The target is an N-terminal E2 ubiquitin-conjugating enzyme from Protostomia, possibly one domain of the full protein.

Target sequence: MCKVIKKRLQKELMSLIKEPPPGVTVDAESVSQNLSQWIVNIDGVEGTLYEGEHFQLSFKFNNRYPFDSPEVVFIGPNIPIHPHIYSNGHICLSILTDDWSPALSVQSVCLSISSMLSSCREKKRPPDNTIYVKTCKKNPKETKWWYHDDSV

Starting binder, a 90-residue minibinder: QSRRSRRARRRLFRALKELFREFLREIRLLNGNRAQNQELYDFLADIEEDIDEITEGDARDFLENMQEFLERFRRRRRARRRRARRSKRQ

A model of the two together, with the target as the first chain:
Amino acid sequence: MCKVIKKRLQKELMSLIKEPPPGVTVDAESVSQNLSQWIVNIDGVEGTLYEGEHFQLSFKFNNRYPFDSPEVVFIGPNIPIHPHIYSNGHICLSILTDDWSPALSVQSVCLSISSMLSSCREKKRPPDNTIYVKTCKKNPKETKWWYHDDSV
Amino acid sequence: QSRRSRRARRRLFRALKELFREFLREIRLLNGNRAQNQELYDFLADIEEDIDEITEGDARDFLENMQEFLERFRRRRRARRRRARRSKRQ
Repeated sequence: MCKVIKKRLQKELMSLIKEPPPGVTVDAESVSQNLSQWIVNIDGVEGTLYEGEHFQLSFKFNNRYPFDSPEVVFIGPNIPIHPHIYSNGHICLSILTDDWSPALSVQSVCLSISSMLSSCREKKRPPDNTIYVKTCKKNPKETKWWYHDDSV
Repeated sequence: QSRRSRRARRRLFRALKELFREFLREIRLLNGNRAQNQELYDFLADIEEDIDEITEGDARDFLENMQEFLERFRRRRRARRRRARRSKRQ
């Protein structure tokens, strides 16, 4: 991993620790030892359908970061039930693919995911969940999300 | 040939900085969201701070990656605009 990319990820880690989005935590020591993969904890916000629930996100960064988005998936035993979150942890969120920009950050992504969860009115899987999980690629960044987000 | 190498390096780095500014204008980050702009400004400042440590290969990689990103971004915006126009006609 290039020195400049490491510097950026270290600054993003500091920002996440100093100004965390509500319910977002990270193990700073663990991340400092492996900047190429972060485990980020996200708690459901009080008053939402996810209140009292605890989730984990995996962030993976390649050598083209920040021009390529991080690979971001829910992991662990508790994957949120949401119309834009697949049962394998893949997330249908435009900033993770088509709308990514180098101005976005781990903190921005966590805010967007927390907002997506908080705005949910009904816990259900995407209508194509079964076929998607059987046919998708392991890296959700390789999935083409053309225009299917127009109604979100 | 140290002088020729320094001149070529300066041109490459100037091209990278200009492409960063073009990128910021294209995605409208200059329109007043300073917090979102700060990550790009900090990244650019880090490149400038480490200019003697950035290899010509790394600088070319950054330039190519950013150009590729902008090309993808522009292509996707054009496709979304065409789709919107077709939807209105139907």

Every shift in binding described here was computed, as were the structures; nothing was measured.

The first round paired Phe62→His with Phe69→Leu, both on the binder's third helix. In the starting design, which served as the first reference, Phe62 lay against the target's Cys2 and Ile5, while Phe69 covered Trp100, Ser101 and Pro102. After Phe62→His + Phe69→Leu, the binder was predicted to bind more loosely. His62 kept only marginal contact with Cys2 and Phe67, and Leu69 reached Pro102 alone. The likely reason is lost nonpolar contact, though the pair can't be split into separate contributions. The starting design remained the reference.

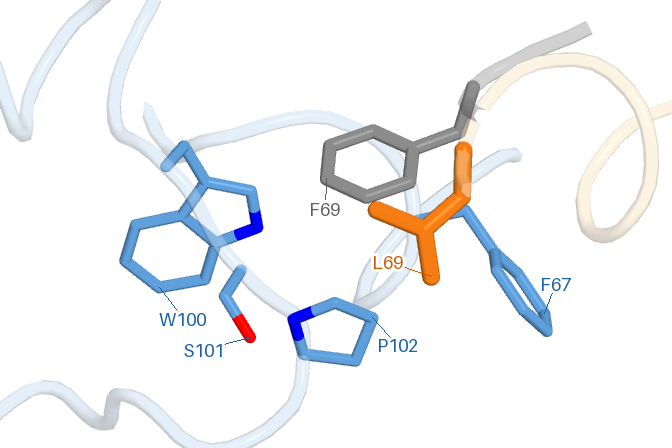
Close-up of Phe69→Leu near the target's Phe67, Trp100, Ser101 and Pro102, with the old side chain in gray, the new one in orange and the target's residues in blue. These views use one predicted model apiece and draw its polar contacts as dashes; a bond that most other predictions lack is treated as absent in the text.

The next round joined Leu29→Asn on helix 1 to Arg83→Met on helix 3. Neither original residue had a lasting contact with the target. Change: Leu29→Asn + Arg83→Met. Predicted effect on the binder's hold on the target: neither tighter nor looser. The new residues made no steady contact either, which fits the flat result. A salt bridge did appear between the binder's Glu49 and the target's Lys7, without any visible gain in the prediction. The reference stayed as it was.

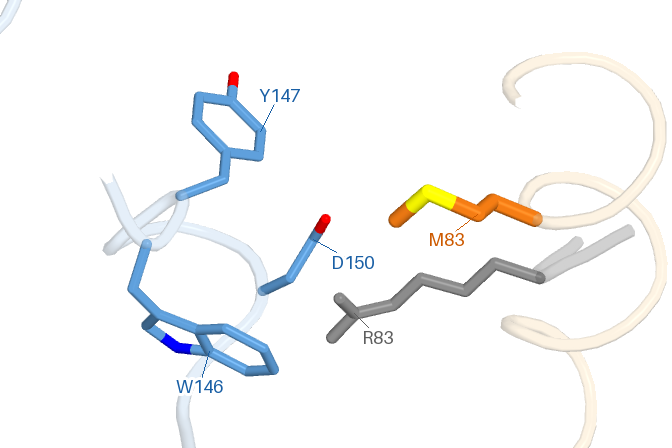
Close-up of Arg83→Met, with the target's Trp146, Tyr147 and Asp150 drawn.

Asn65→Asp came next, on helix 3, where Asn65 rested against the target's Arg64 and Phe67. Entry for the Asn65→Asp variant of this binder. Predicted verdict: impaired binder. Asp65 formed a salt bridge with Arg64, which sounds like a bonus, but its contact with Phe67 was gone. One inference is that a charged side chain is a poorer neighbor for that aromatic ring than a neutral one, and that the new salt bridge didn't make up for it. The substitution was dropped.

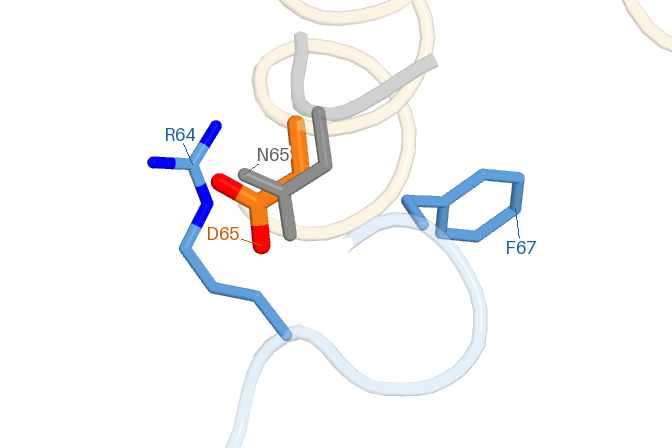
Close-up of Asn65→Asp beside the target's Arg64 and Phe67.

The following round returned to position 62 with Phe62→Leu, again replacing the ring that touched Cys2 and Ile5. Basically, Phe62→Leu was predicted to push binding upward, and by a large margin. Leu62 itself made little contact, just grazing Phe67. Around it, the binder's Phe69 gained contact with Phe67 while giving up Trp100, Arg72 formed a hydrogen bond to the backbone of Phe67, and Glu49 paired with Lys7. Perhaps the smaller nonpolar side chain let its neighbors settle better, but the contacts don't prove it. This variant became the new reference.

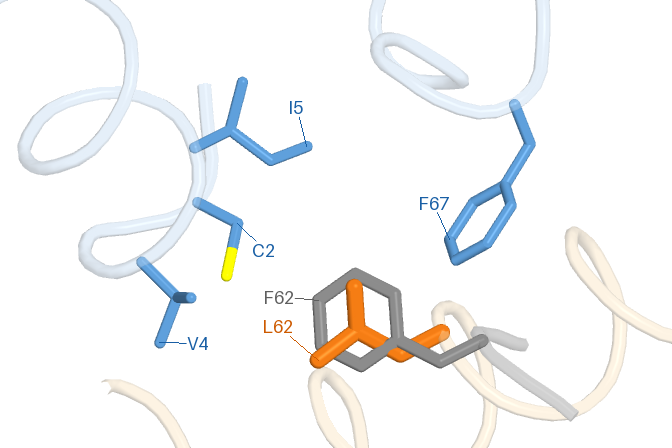
Close-up of Phe62→Leu, with the target's Cys2, Val4, Ile5 and Phe67 drawn.

Then came Ile27→Gly on helix 1 with Asp46→Arg on helix 2. Ile27 had no steady target contact, whereas Asp46 sat against Lys7 and held a salt bridge with Lys11. The Ile27→Gly + Asp46→Arg variant showed reduced binding to the target in the prediction. Arg46 now placed a positive charge near Lys11, and the Glu49 salt bridge with Lys7 disappeared as well. Repulsion between like charges is a plausible cause, although glycine, which tends to loosen helices, may also have contributed. The reference was kept.

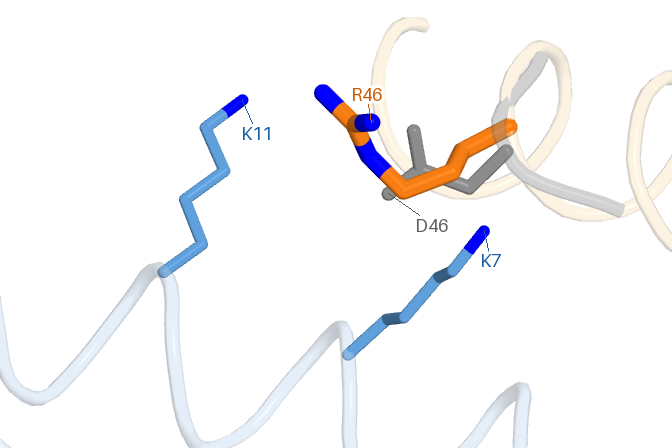
Close-up of Asp46→Arg beside the target's Lys7 and Lys11.

Asn37→Phe on helix 2 and Met66→Phe on helix 3 were tried together. Asn37 had only slight contact with the target's Ala103, and Met66 lay against Phe67. After Asn37→Phe + Met66→Phe, the binder was predicted to bind tighter. Phe37 made fuller contact with Ala103, and Phe66 kept its place against Phe67, where two aromatic rings can suit each other well. The binder's Phe43 also reached Ile5, while Phe20 let go of Phe67. Which substitution mattered more was not separated. Both were carried forward in the new reference.

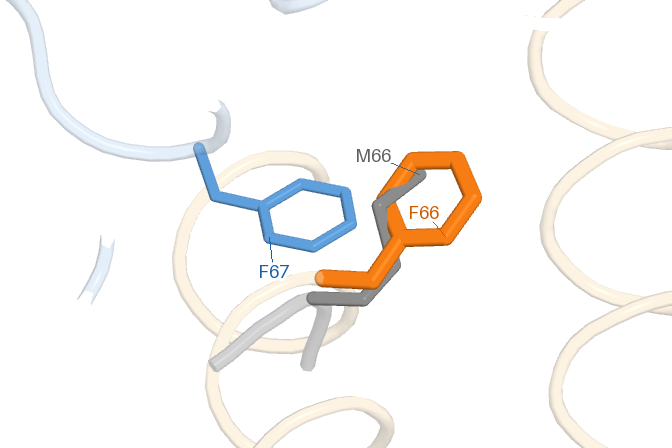
Close-up of Met66→Phe against the target's Phe67.

Asp50→Met followed, in helix 2, where Asp50 formed a salt bridge with the target's Lys7. Change: Asp50→Met. Predicted effect on the binder's hold on the target: tighter. Met50 gave up the charge pair and instead lay along Lys3, Val4 and Lys7. A long, flexible nonpolar side chain can contact both valine and the carbon-rich stretches of lysine, which may explain the gain. Elsewhere, Phe23 touched Ser101 and Pro102 and Gln36 touched Ala103, though Glu53 lost its salt bridge with Lys3. Met50 joined the reference.

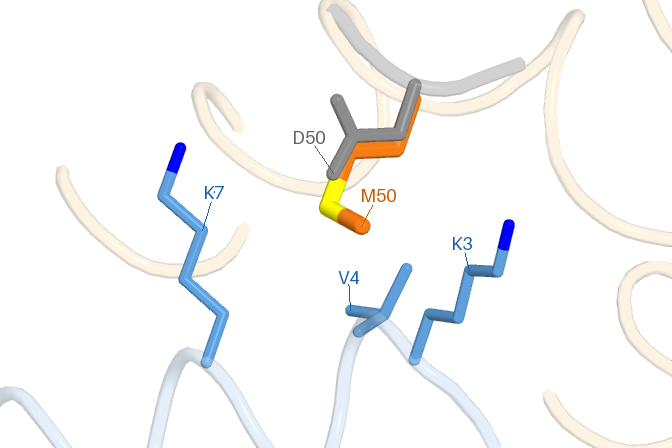
Close-up of Asp50→Met among the target's Lys3, Val4 and Lys7.

The next pair was Phe66→Tyr and Arg80→Glu, both on helix 3. Phe66 was in contact with Phe67, and Arg80 formed a salt bridge with Asp99. Entry for the Phe66→Tyr + Arg80→Glu variant of this binder. Predicted verdict: impaired binder. Tyr66 still met Phe67, while Glu80 had no steady partner. Arg76 took over the pairing with Asp99, but Phe23 lost Ser101 and Pro102. Placing a negative charge in a region that holds Asp99 may have hurt; the tyrosine's share is unknown. The reference did not change.

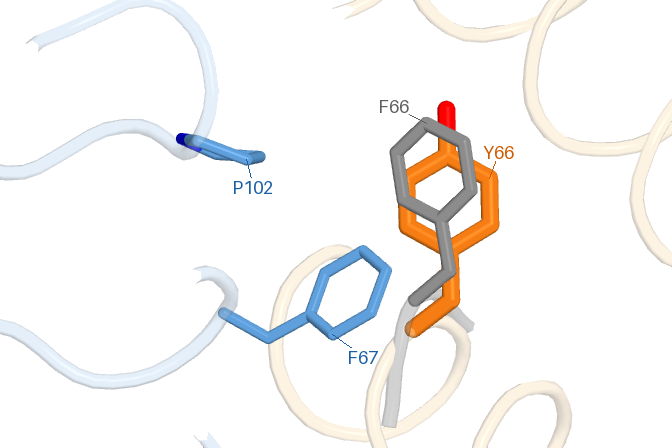
Close-up of Phe66→Tyr, with the target's Phe67 and Pro102 drawn.

Phe23→Tyr, on helix 1, altered a residue resting against the target's Ser101 and Pro102. Basically, Phe23→Tyr was predicted to push binding nowhere. Tyr23 formed a hydrogen bond to Ser101 in place of the earlier nonpolar contacts. The added hydroxyl suits a serine, and that gain may simply have offset what was lost. Phe23 stayed in the reference.

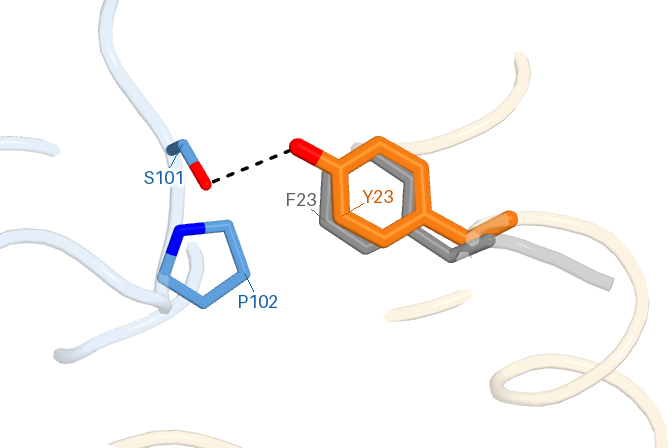
Close-up of Phe23→Tyr near the target's Ser101 and Pro102, with the old binder laid onto the new pose.

Position 66 came up again with Phe66→Asp, replacing the ring that faced Phe67. The Phe66→Asp variant showed reduced binding to the target in the prediction, and the drop was large. Asp66 still touched Phe67, but a small, charged side chain offers an aromatic surface much less than a ring does. The binder's Glu39 also lost its contacts with Arg8 and Ala103. The reference kept Phe66.

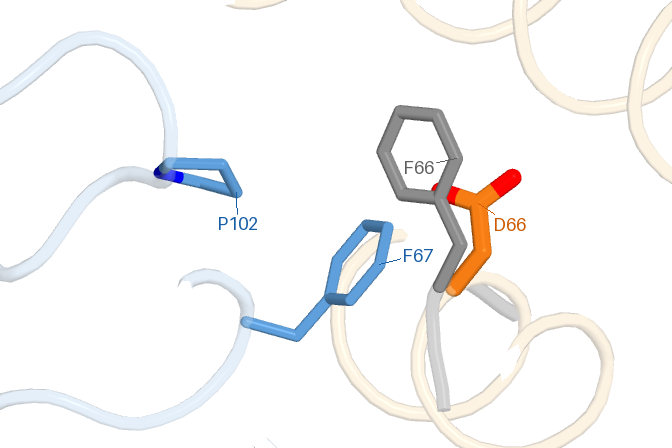
Close-up of Phe66→Asp, with the target's Phe67 and Pro102 drawn.

Leu62→Met then revisited the helix 3 position that had earlier gone from phenylalanine to leucine. Leu62 was only skimming Phe67. After Leu62→Met, the binder was predicted to bind more loosely. Met62 actually made firmer contact with Phe67, so the local picture doesn't explain the result. Further away, Phe23 lost Pro102 and Gln36 lost Ala103, which may be part of it. Leu62 was retained.

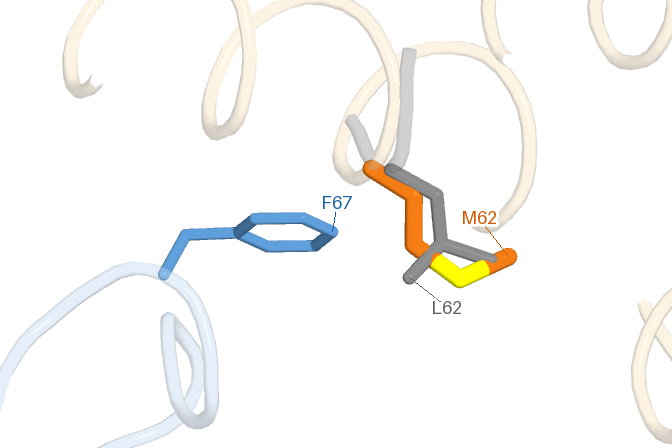
Close-up of Leu62→Met beside the target's Phe67.

Ile47→Met, on helix 2, changed a residue with slight contact to the target's Val4. Change: Ile47→Met. Predicted effect on the binder's hold on the target: looser. Met47 settled more fully against Val4, and Arg76 gained a salt bridge with Asp99. Against that, Phe23 lost both Ser101 and Pro102, and Gln36 lost Ala103. The contacts moved in both directions and give no clear cause. The reference went on unchanged.

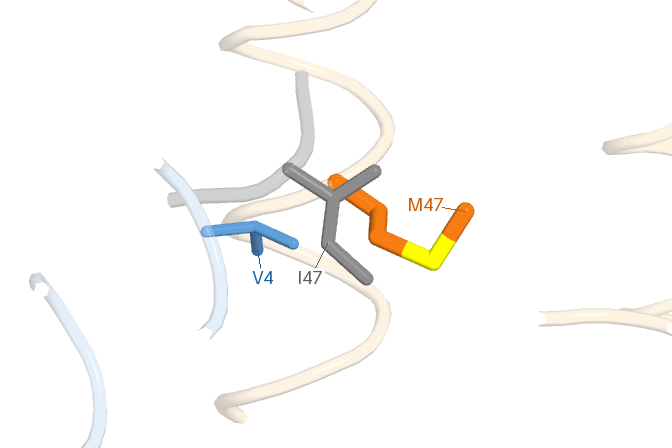
Close-up of Ile47→Met beside the target's Val4.

Leu40→Met and Phe43→Val, both on helix 2, were made together. Leu40 touched Pro102 and Ala103, while Phe43 reached across Val4, Arg8, Pro66 and Phe67. Entry for the Leu40→Met + Phe43→Val variant of this binder. Predicted verdict: badly impaired binder. Met40 kept both of its contacts, but Val43 held on to Phe67 alone. The smaller side chain at 43 probably left much of that surface uncovered, though the round doesn't isolate it from Met40. Neither substitution was kept.

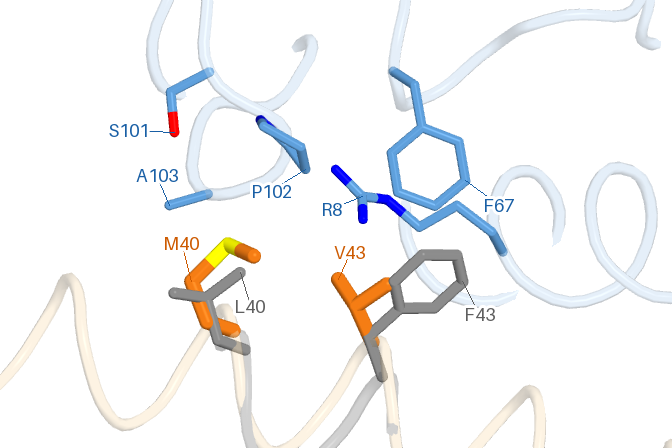
Close-up of Leu40→Met and Phe43→Val near the target's Arg8, Phe67, Ser101, Pro102 and Ala103, with the old binder laid onto the new pose.

Phe66→Val tested a nonpolar side chain without a ring where Phe66 met Phe67. Basically, Phe66→Val was predicted to push binding sharply downward. Val66 still touched Phe67, so the contact survived in name. Being nonpolar was evidently not enough in the model; the likely shortfall is valine's smaller size and missing ring. Phe66 stayed.

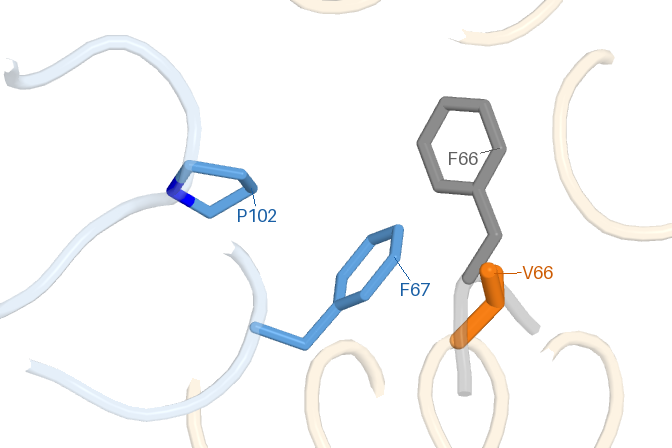
Close-up of Phe66→Val, with the target's Phe67 and Pro102 drawn.

Glu39→Val on helix 2 was combined with Arg80→Leu on helix 3. Glu39 touched Arg8 and Ala103 and formed a salt bridge with Arg8, but it also sat near the like-charged Glu12. Arg80 held a salt bridge with Asp99. The Glu39→Val + Arg80→Leu variant showed improved binding to the target in the prediction. Val39 kept Ala103, a small nonpolar partner that suits it, and was free of the repulsion from Glu12. Leu80 had no steady contact, while Arg76 picked up the salt bridge with Asp99. How the gain divides between the two is unknown. Both entered the reference.

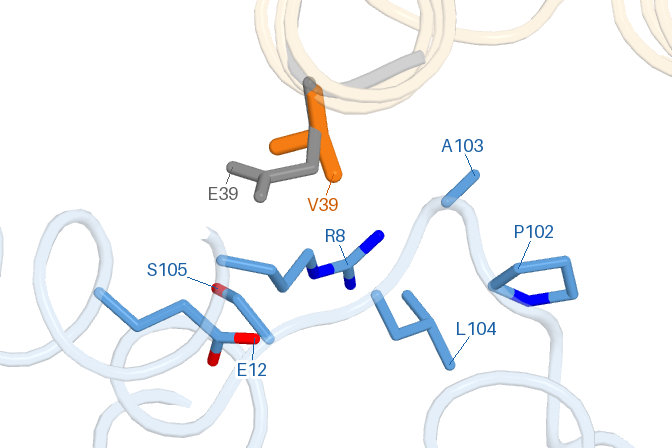
Close-up of Glu39→Val, with the target's Arg8, Glu12, Pro102, Ala103, Leu104 and Ser105 drawn.

Asp42→Glu, also on helix 2, lengthened an acidic side chain that made slight contact with the target's Lys11. After Asp42→Glu, the binder was predicted to bind about as before. Glu42 made the same slight contact and carried the same charge, so little had changed. Asp42 was kept.

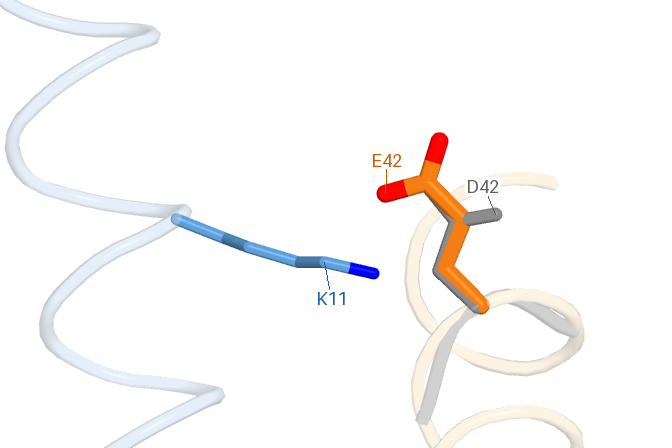
Close-up of Asp42→Glu beside the target's Lys11.

Asn65→Ser returned to the helix 3 residue that touched Arg64 and Phe67. Change: Asn65→Ser. Predicted effect on the binder's hold on the target: neither tighter nor looser. Ser65 preserved both contacts, and like asparagine it is polar and uncharged, which probably accounts for the tie. The reference kept Asn65.

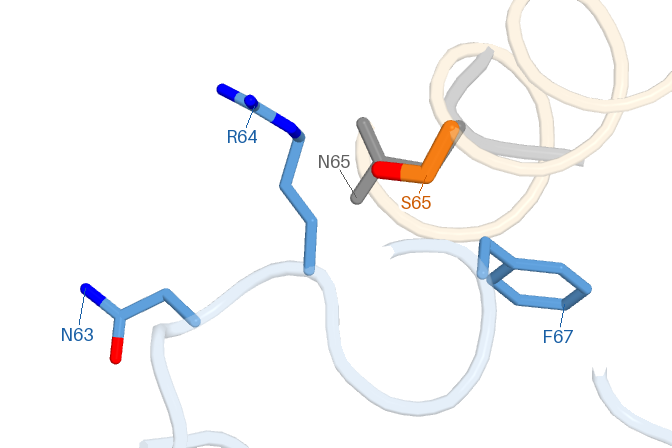
Close-up of Asn65→Ser, with the target's Asn63, Arg64 and Phe67 drawn.

The best design overall was therefore the reference set by Glu39→Val + Arg80→Leu, which also carries Phe62→Leu, Asn37→Phe, Met66→Phe and Asp50→Met. It was predicted to bind far better than the starting design.

Final binder: QSRRSRRARRRLFRALKELFREFLREIRLLNGNRAQFQVLYDFLADIEEMIDEITEGDARDLLENFQEFLERFRRRRRALRRRARRSKRQ

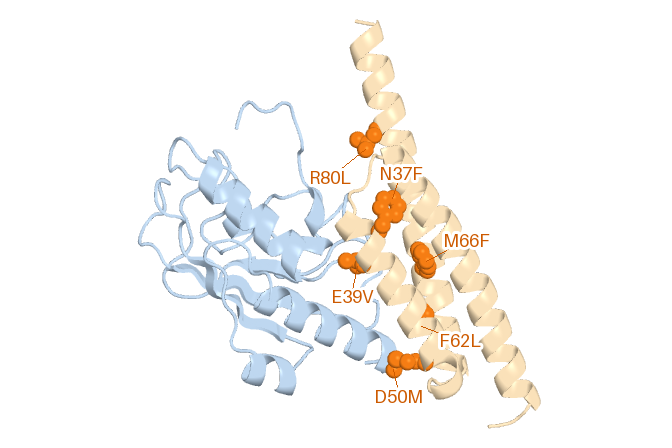
The whole final complex, with the target in pale blue, the binder in pale orange and the side chains that differ from the start shown as orange spheres.

What does this target want from a binder? The predictions favor a broad nonpolar face built around the target's Phe67. Position 66 should carry phenylalanine: valine and aspartate both fell far behind, and tyrosine lost ground in a paired round. Position 43 probably needs a large aromatic too, since it spans Val4, Arg8, Pro66 and Phe67. Position 62 favored leucine over phenylalanine and methionine, for reasons the contacts leave open. Position 65 tolerates small, neutral polar side chains but not aspartate.

Near Val4 and its flanking lysines, methionine at 50 did better than an acid. Charge still has its place: an acid at 46 can pair with Lys11, while an arginine there probably clashes. On helix 3, Arg72 and Arg76 answer Asp68, Asp98 and Asp99, so adding an acid nearby looks unwise. Around Pro102 and Ala103, nonpolar side chains at 39, 40 and 23 fit well, and tyrosine is an acceptable alternative at 23. Above all, a new contact or salt bridge is no guarantee of a better prediction; several variants gained one and still lost ground.